The target was a helix-turn-helix transcriptional regulator from Hyphomicrobiales.

Target sequence: MGKFETSRGPEEITDLSLRERECLLWVARGKSSWDIGVILGISENTVNFHMKNVMRKLNVSSRTVAAMKAVESRIIEL

Starting antibody Fv, numbered sequentially along each chain: VH: QVQLVQSGAEVKKPGASVKVSCKAFGYTFTFIDIHWVRQAPGQGLEWVGWISTQEGRANYAQKFQGRVTMTRDTSISTAYMELSRLRSDDTAVYYCARDGDDVDAFAIWGQGTMVTVSS VL: DIQMTQSPSSVSASVGDRVTIACRASESIDKDLNWYQQRPGKAPQLLIYAASSLQSGVPSRFSGSGSGTDFTLTINSLQPEDFATYYCQQDFGTRWTFGGGTKLEIK

Predicted starting complex, target first:
Amino acid sequence: MGKFETSRGPEEITDLSLRERECLLWVARGKSSWDIGVILGISENTVNFHMKNVMRKLNVSSRTVAAMKAVESRIIEL
Amino acid sequence: QVQLVQSGAEVKKPGASVKVSCKAFGYTFTFIDIHWVRQAPGQGLEWVGWISTQEGRANYAQKFQGRVTMTRDTSISTAYMELSRLRSDDTAVYYCARDGDDVDAFAIWGQGTMVTVSS
Amino acid sequence: DIQMTQSPSSVSASVGDRVTIACRASESIDKDLNWYQQRPGKAPQLLIYAASSLQSGVPSRFSGSGSGTDFTLTINSLQPEDFATYYCQQDFGTRWTFGGGTKLEIK
């Protein structure tokens, strides 16, 4: 399980899908995958899939770090 | 090897119900949802619904609300689709499908189950 | 529900031709559009996901483009094995929908 992305380019920021941004915003607001699934009308498995992609694209290993990095980088706004 | 294996063909009369199974192999069943898609002879693909394999919650296409029930049994890695009050236009091949591991699209399909509704 | 309209419903072409198939969504679906190929008597197979991403094992002559409401699948240099029916499918909403299909036939 490699955590080897050392930089985040502008295209990684612009490459988050709309659904990925929605999931990440709710993670930053402290919602569980179950809660996010109910909010967005998708399953928690789908939420987990989106968050896996977000963590890969932001080169981080946890959803908490993903949310913090996204707020700091203005990818999402609380 | 990741695969989905479905139950065999069914012949039913109008008004009956059918329950099709989809057994998962080669992956952790509860990590990826199961979708059901049908195709009437000579017709296109029609999404029926999904079931969350982890939580058991389902979502159905509007057309099937009230006639379809999707369930799963995690102890045998199997999803089920039951369609009730069958009519002749429910004659179709019914597929189960799942997303790919890193692909949000139906990368894995079952072989299909032919359900024939005739008097 | 989001409706997906494919055109044309069928197309005849020769080996080596370039074929383009269109798919239109009734509302914006961002890039949440997938393409499937179905050969007679077989289950569908994924070709393209996220509008333009090529599935593993799919030949590079297949490509997808578009975002929002208008999408295309392009086959460059048609091969004999490409005679099949092609479906677009959206996974943006809470309920998934397929286009009506485009049957590709040999001329």
């Amino acid at each position: 399980m490699g955590k080897f992305e050392t930089s985040r380019g502008p295209e990684e920021i612009t490459d988050l899908s709309l659904r990925e941004r929605e999931c990440l915003l709710w993670v930053a607001r402290g919602k569980s995958s179950w809660d996010i699934g109910v909010i967005l009308g998708i399953s928690e498995n789908t939420v987990n899939f989106h968050m896996k992609n977000v963590m890969r694209k932001l080169n981080v290993s946890s959803r908490t770090v993903a949310a913090m990095k996204a707020v700091e980088s203005r990818i999402i706004e609380l | 090897q990741v695969q989905l294996v479905q139950s065999g063909a069914e012949v039913k009369k109008p008004g009956a119900s059918v329950k099709v199974s989809c057994k998962a192999f080669g992956y952790t069943f509860t990590f990826i949802d199961i979708h059901w898609v049908r195709q009437a002879p000579g017709q296109g693909l029609e999404w029926v619904g999904w079931i969350s394999t982890q939580e058991g919650r389902a979502n159905y296409a509007q057309k099937f609300q009230g006639r379809v029930t999707m369930t799963r049994d995690t102890s045998i890695s199997t999803a089920y689709m039951e369609l009730s009050r069958l009519r002749s236009d429910d004659t179709a091949v019914y597929y189960c499908a799942r997303d790919g591991d890193d692909v949000d699209a139906f990368a894995i399909w079952g072989q299909g189950t032919m359900v024939t509704v005739s008097s | 529900d989001i409706q997906m309209t494919q055109s044309p419903s069928s197309v005849s072409a020769s080996v080596g031709d370039r074929v383009t198939i269109a798919c239109r969504a009734s509302e914006s679906i961002d890039k949440d559009l997938n393409w499937y190929q179905q050969r007679p008597g077989k289950a569908p197979q994924l070709l393209i996901y996220a509008a333009s991403s090529l599935q593993s094992g799919v030949p590079s002559r297949f490509s997808g483009s578009g975002s929002g409401t208008d999408f295309t699948l392009t086959i460059n240099s048609l091969q004999p094995e490409d005679f099949a029916t092609y479906y677009c499918q959206q996974d943006f909403g809470t309920r998934w929908t397929f286009g009506g299909g485009t049957k590709l036939e040999i001329k």

All structures and effects on binding described here were computed rather than measured.

## Design 1: heavy D102I

The heavy D102I mutation was predicted to diminish binding. It replaced a carboxylate in CDR-H3 with a branched hydrocarbon. Neither this variant nor the starting antibody could be placed reliably on the target, so no particular contact could be blamed. The starting antibody remained the incumbent, the best design so far and the basis for the next mutation.

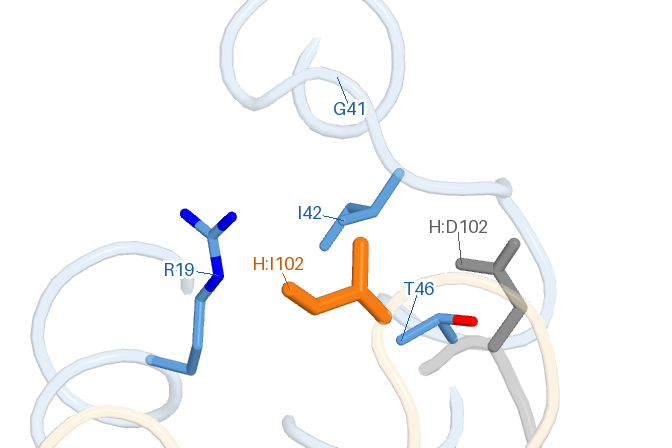
Heavy D102I near target Arg19, Gly41, Ile42 and Thr46, with the old binder laid onto the new pose, the old side chain gray, the new one orange and target residues blue. In every panel, a dashed line is a polar contact in that particular model; the discussion ignores those that don't recur across predictions.

## Design 2: heavy E55S

With heavy E55S, the modelled interaction got weaker. Serine shortened this CDR-H2 side chain and removed its negative charge. The binding geometry was uncertain before and after, leaving the loss unexplained, and the mutation was set aside.

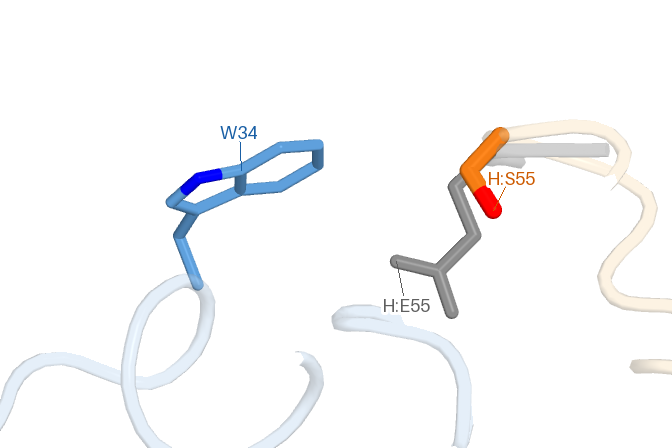
Heavy E55S beside target Trp34, with the old binder superimposed on the new pose.

## Design 3: heavy D102W

Heavy D102W made the antibody less likely to bind, by the model. Tryptophan offered CDR-H3 a broad aromatic surface, but no dependable complex emerged. Two different hydrophobic replacements had now fallen short of heavy Asp102, suggesting that its charge or polarity was useful. The aspartate stayed.

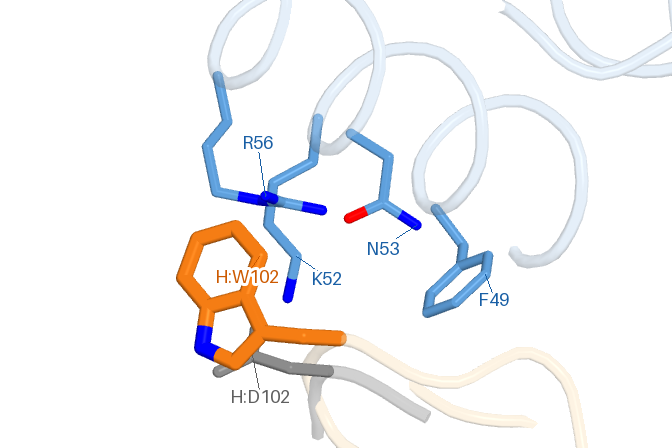
Heavy D102W with target Phe49, Lys52, Asn53 and Arg56.

## Design 4: heavy G100I

Heavy G100I weakened the modelled interaction and was discarded. Glycine permits backbone conformations that β-branched isoleucine cannot easily adopt, so the mutation may have strained CDR-H3. With the antibody's placement unresolved, this was an inference from chemistry alone.

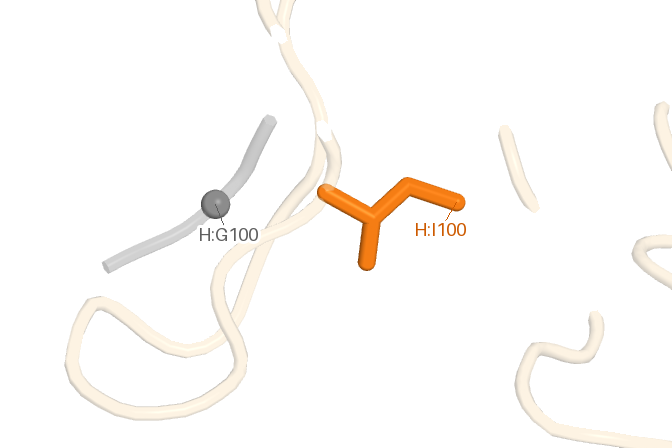
Heavy G100I, with the old binder laid onto the new pose and no target residue close enough to draw.

## Design 5: heavy R57K

Binding was predicted to diminish with heavy R57K. Lysine preserved the positive charge in CDR-H2 but gave up the flat guanidinium group, which can stack against other side chains and donate several hydrogen bonds. There were no trustworthy contacts to show which property mattered. The incumbent kept heavy Arg57.

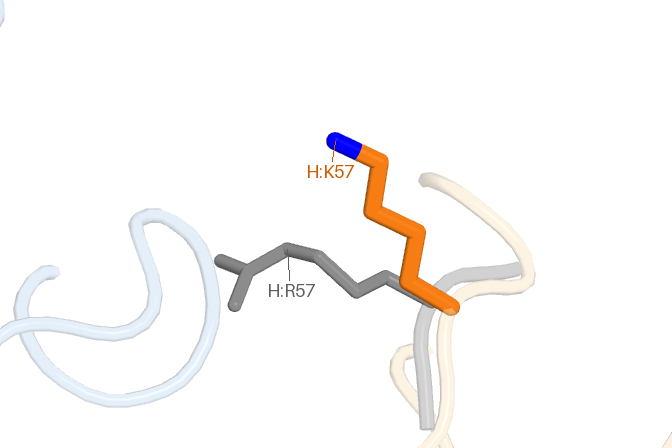
Heavy R57K, with the old binder overlaid on the new pose and no target residue within drawing range.

## Design 6: heavy D101H

The antibody carrying heavy D101H was less likely to bind, by the model. A larger, mostly neutral ring replaced an acidic side chain in CDR-H3. The complex was again too uncertain to supply a reason, and the starting antibody remained the incumbent.

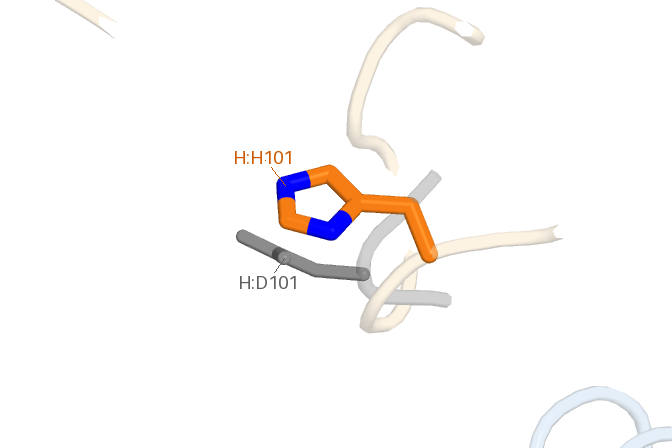
Heavy D101H, with the old binder superimposed on the new pose and no target residue near enough to show.

## Design 7: heavy F31E

Heavy F31E was predicted to boost binding. With glutamate replacing phenylalanine in CDR-H1, the antibody took up a credible position on the target, although heavy Glu31 itself only grazed target Asn45. So slight a contact did not explain the gain. A water-compatible side chain may simply have suited the edge of the interface better than a bulky hydrophobic ring. This design became the incumbent.

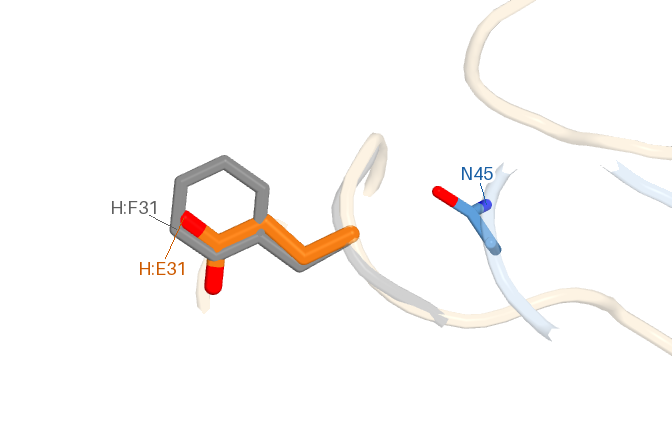
Heavy F31E next to target Asn45.

## Design 8: heavy W50F

The modelled interaction got much weaker with heavy W50F. In the incumbent, heavy Trp50 of CDR-H2 rested against Ile42 and Ser43 in a target loop. With phenylalanine, the antibody no longer had a reliable placement. The smaller ring probably could not cover the same surface, a reminder that aromatic residues are not interchangeable. Tryptophan was retained.

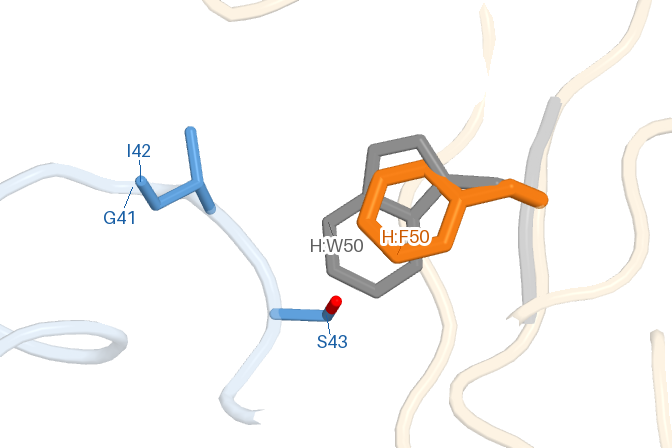
Heavy W50F with target Gly41, Ile42 and Ser43, the variant laid onto the earlier design's pose.

## Design 9: heavy T53P

Heavy T53P made the antibody more likely to bind, by the model. Both threonine and proline at this CDR-H2 position made only glancing contact with target Asn45. The difference appeared in the neighbouring loop, where the backbone of heavy Glu31 gained a hydrogen bond to that same asparagine. Proline restricts the backbone and may have helped by settling the loops into a suitable shape. The incumbent now carried heavy F31E/T53P.

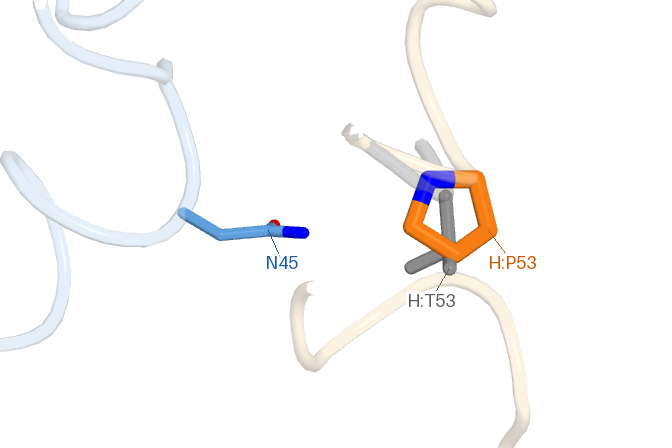
Heavy T53P alongside target Asn45.

## Design 10: heavy E55S

Applied to this incumbent, heavy E55S strengthened the modelled interaction. Heavy Glu55 had lain against target Trp34 and Glu44 and hydrogen-bonded to the latter's backbone, but at the cost of bringing two negative charges together. Serine kept the tryptophan contact and formed hydrogen bonds to target Glu44 through both its backbone and its side chain.

Nearby, heavy Ser52 gained hydrogen bonds to target Glu44 and Asn45, and heavy Gln54 came to rest against target Glu44. Relief of repulsion and this richer network apparently outweighed the loss of the backbone bond from heavy Glu31 to target Asn45. The same mutation had been unfavourable in Design 2, which suggested that its benefit depended on one or both of the intervening changes. Heavy F31E/T53P/E55S became the incumbent.

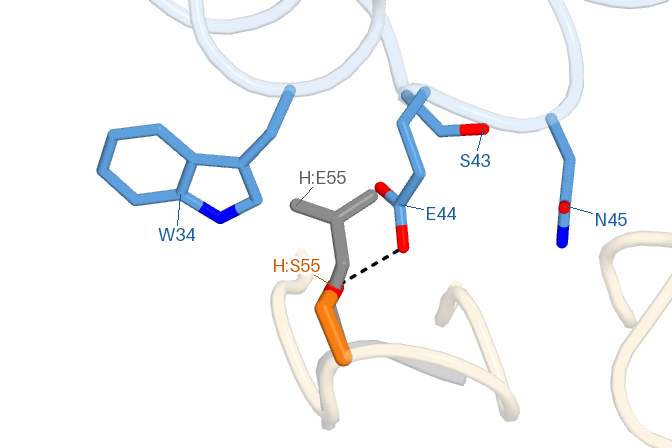
Heavy E55S among target Trp34, Ser43, Glu44 and Asn45.

## Design 11: heavy D104S

Heavy D104S was predicted to diminish binding sharply. Aspartate and serine both lay against target Phe49, so the local contact did not account for the drop. The losses were in CDR-H2, where heavy Gln54 no longer packed against target Glu44, nor heavy Arg57 against target Val38. The CDR-H3 aspartate may therefore have helped to orient the antibody as a whole, and it was kept.

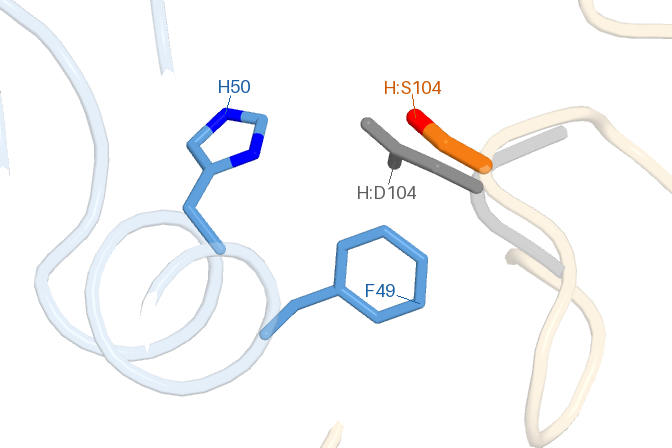
Heavy D104S beside target Phe49 and His50.

## Design 12: heavy S55I

With heavy S55I, the antibody was far less likely to bind, by the model. Isoleucine still touched target Trp34, but both of serine's hydrogen bonds to target Glu44 disappeared. Target Asn45 also lost its bonds to heavy Ser52 and the heavy Thr30 backbone, and heavy Gln54 lost its packing against target Glu44. Taken with the glutamate result, this suggested that the site needed a small, uncharged hydrogen-bonding residue. Serine stayed.

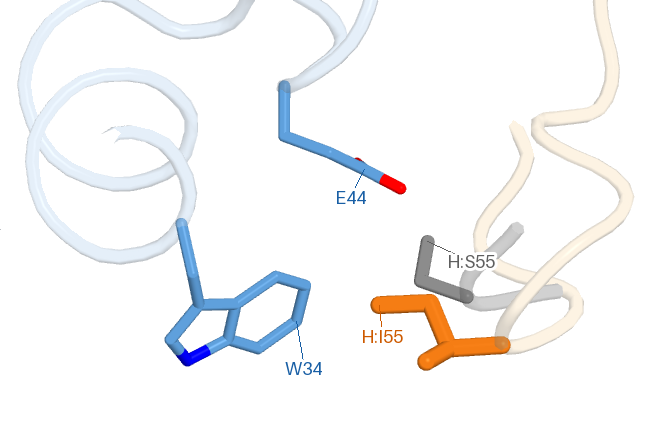
Heavy S55I with target Trp34 and Glu44.

## Design 13: heavy E31K

The charge reversal heavy E31K made the modelled interaction much weaker. Glutamate had only brushed target Asn45, yet lysine left the complex poorly defined. The contacts offered no explanation. Since glutamate had outperformed both phenylalanine and lysine, its negative charge may have acted at longer range or supported the shape of CDR-H1. The incumbent was unchanged.

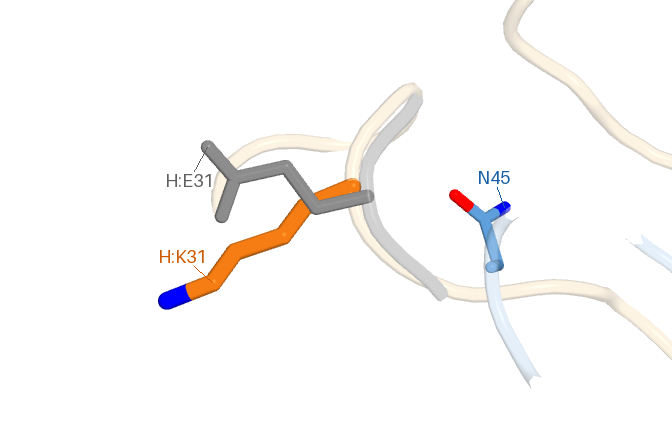
Heavy E31K near target Asn45, with the variant superimposed on the earlier design's pose.

## Design 14: heavy V103E

Heavy V103E was predicted to diminish binding greatly and was rejected. The CDR-H3 valine had made marginal contact with target Phe49, whereas the glutamate variant could not be positioned with confidence. It placed a charge near a hydrophobic ring and completed a run of four acidic residues with heavy Asp101, Asp102 and Asp104. Either feature could have disturbed the loop.

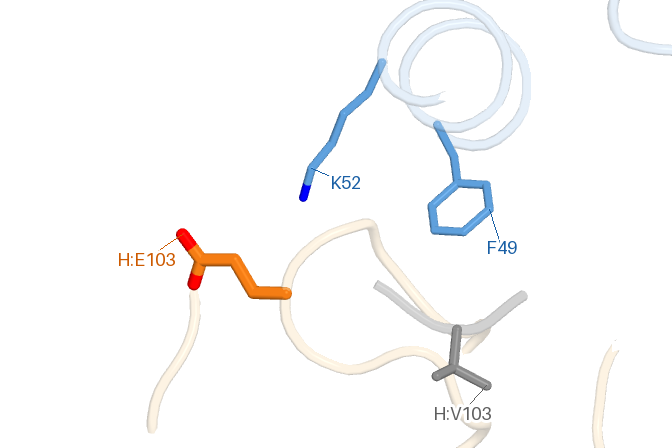
Heavy V103E with target Phe49 and Lys52, the variant overlaid on the earlier design's pose.

## Design 15: heavy W50H

By the model, heavy W50H left the antibody much less likely to bind. Where tryptophan had covered target Ile42 and Ser43, the smaller, more polar histidine gave no dependable complex. The agreement with heavy W50F pointed to a need for the full indole surface, and the incumbent stood.

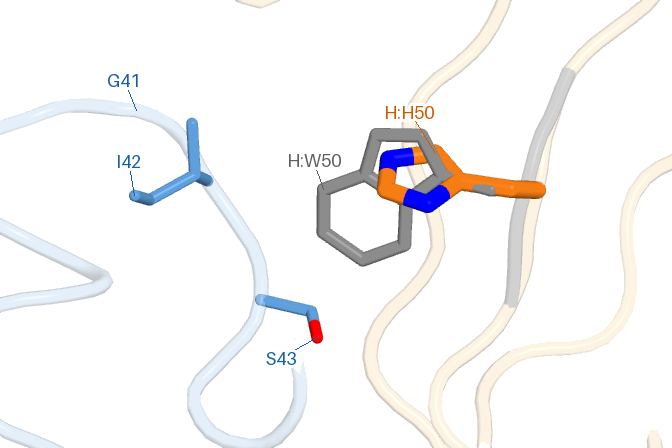
Heavy W50H beside target Gly41, Ile42 and Ser43, with the variant laid onto the earlier design's pose.

## The best design and the target's preferences

The best design overall was Design 10, heavy F31E/T53P/E55S. By the model, it was far more likely to bind than the starting antibody, although its interface was predicted with only moderate confidence.

Final sequence: VH: QVQLVQSGAEVKKPGASVKVSCKAFGYTFTEIDIHWVRQAPGQGLEWVGWISPQSGRANYAQKFQGRVTMTRDTSISTAYMELSRLRSDDTAVYYCARDGDDVDAFAIWGQGTMVTVSS VL: DIQMTQSPSSVSASVGDRVTIACRASESIDKDLNWYQQRPGKAPQLLIYAASSLQSGVPSRFSGSGSGTDFTLTINSLQPEDFATYYCQQDFGTRWTFGGGTKLEIK

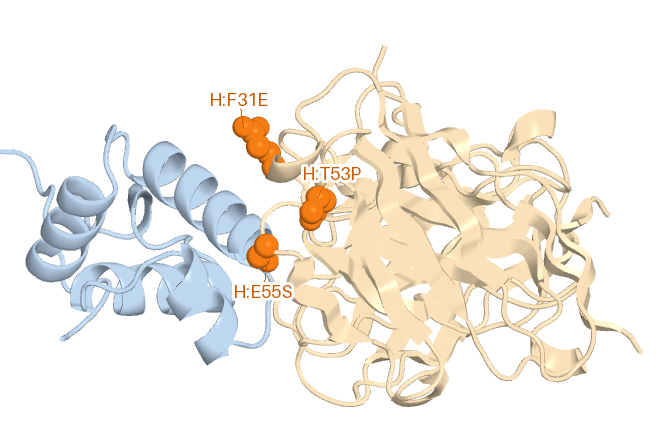
The whole final complex, with the target pale blue, the binder pale orange and the side chains of heavy F31E/T53P/E55S as orange spheres.

The predictions favoured a polar network around target Ser43, Glu44 and Asn45, supplied by heavy Asp33, Ser52, Gln54, Ser55 and the heavy Thr30 backbone. Large side chains flanked it. Heavy Trp50 covered target Ile42 and Ser43, while heavy Arg57 lay against target Trp34 and Val38, bonded to the target Ile42 backbone and formed a salt bridge with target Glu44.

In CDR-H3, heavy Asp102 formed a salt bridge with target Lys52, the heavy Asp101 backbone bonded to the same lysine, and heavy Asp104 met target Phe49. The light chain, untested by mutation, extended the interface: light Asp30 bonded to the target Leu18 backbone, light Phe92 rested on target Leu18 and Arg19, and light Thr94 touched target Gly41.

On the heavy chain, the predictions thus favoured a large aromatic ring at position 50, an acid at 31, proline at 53 and, with those in place, a small neutral hydrogen-bonding side chain at 55. They also favoured keeping heavy Arg57, Gly100 and the CDR-H3 aspartates. They argued against smaller rings at heavy position 50, lysine or phenylalanine at 31, a further acid at 103, and either negative charge or hydrophobic bulk facing target Glu44.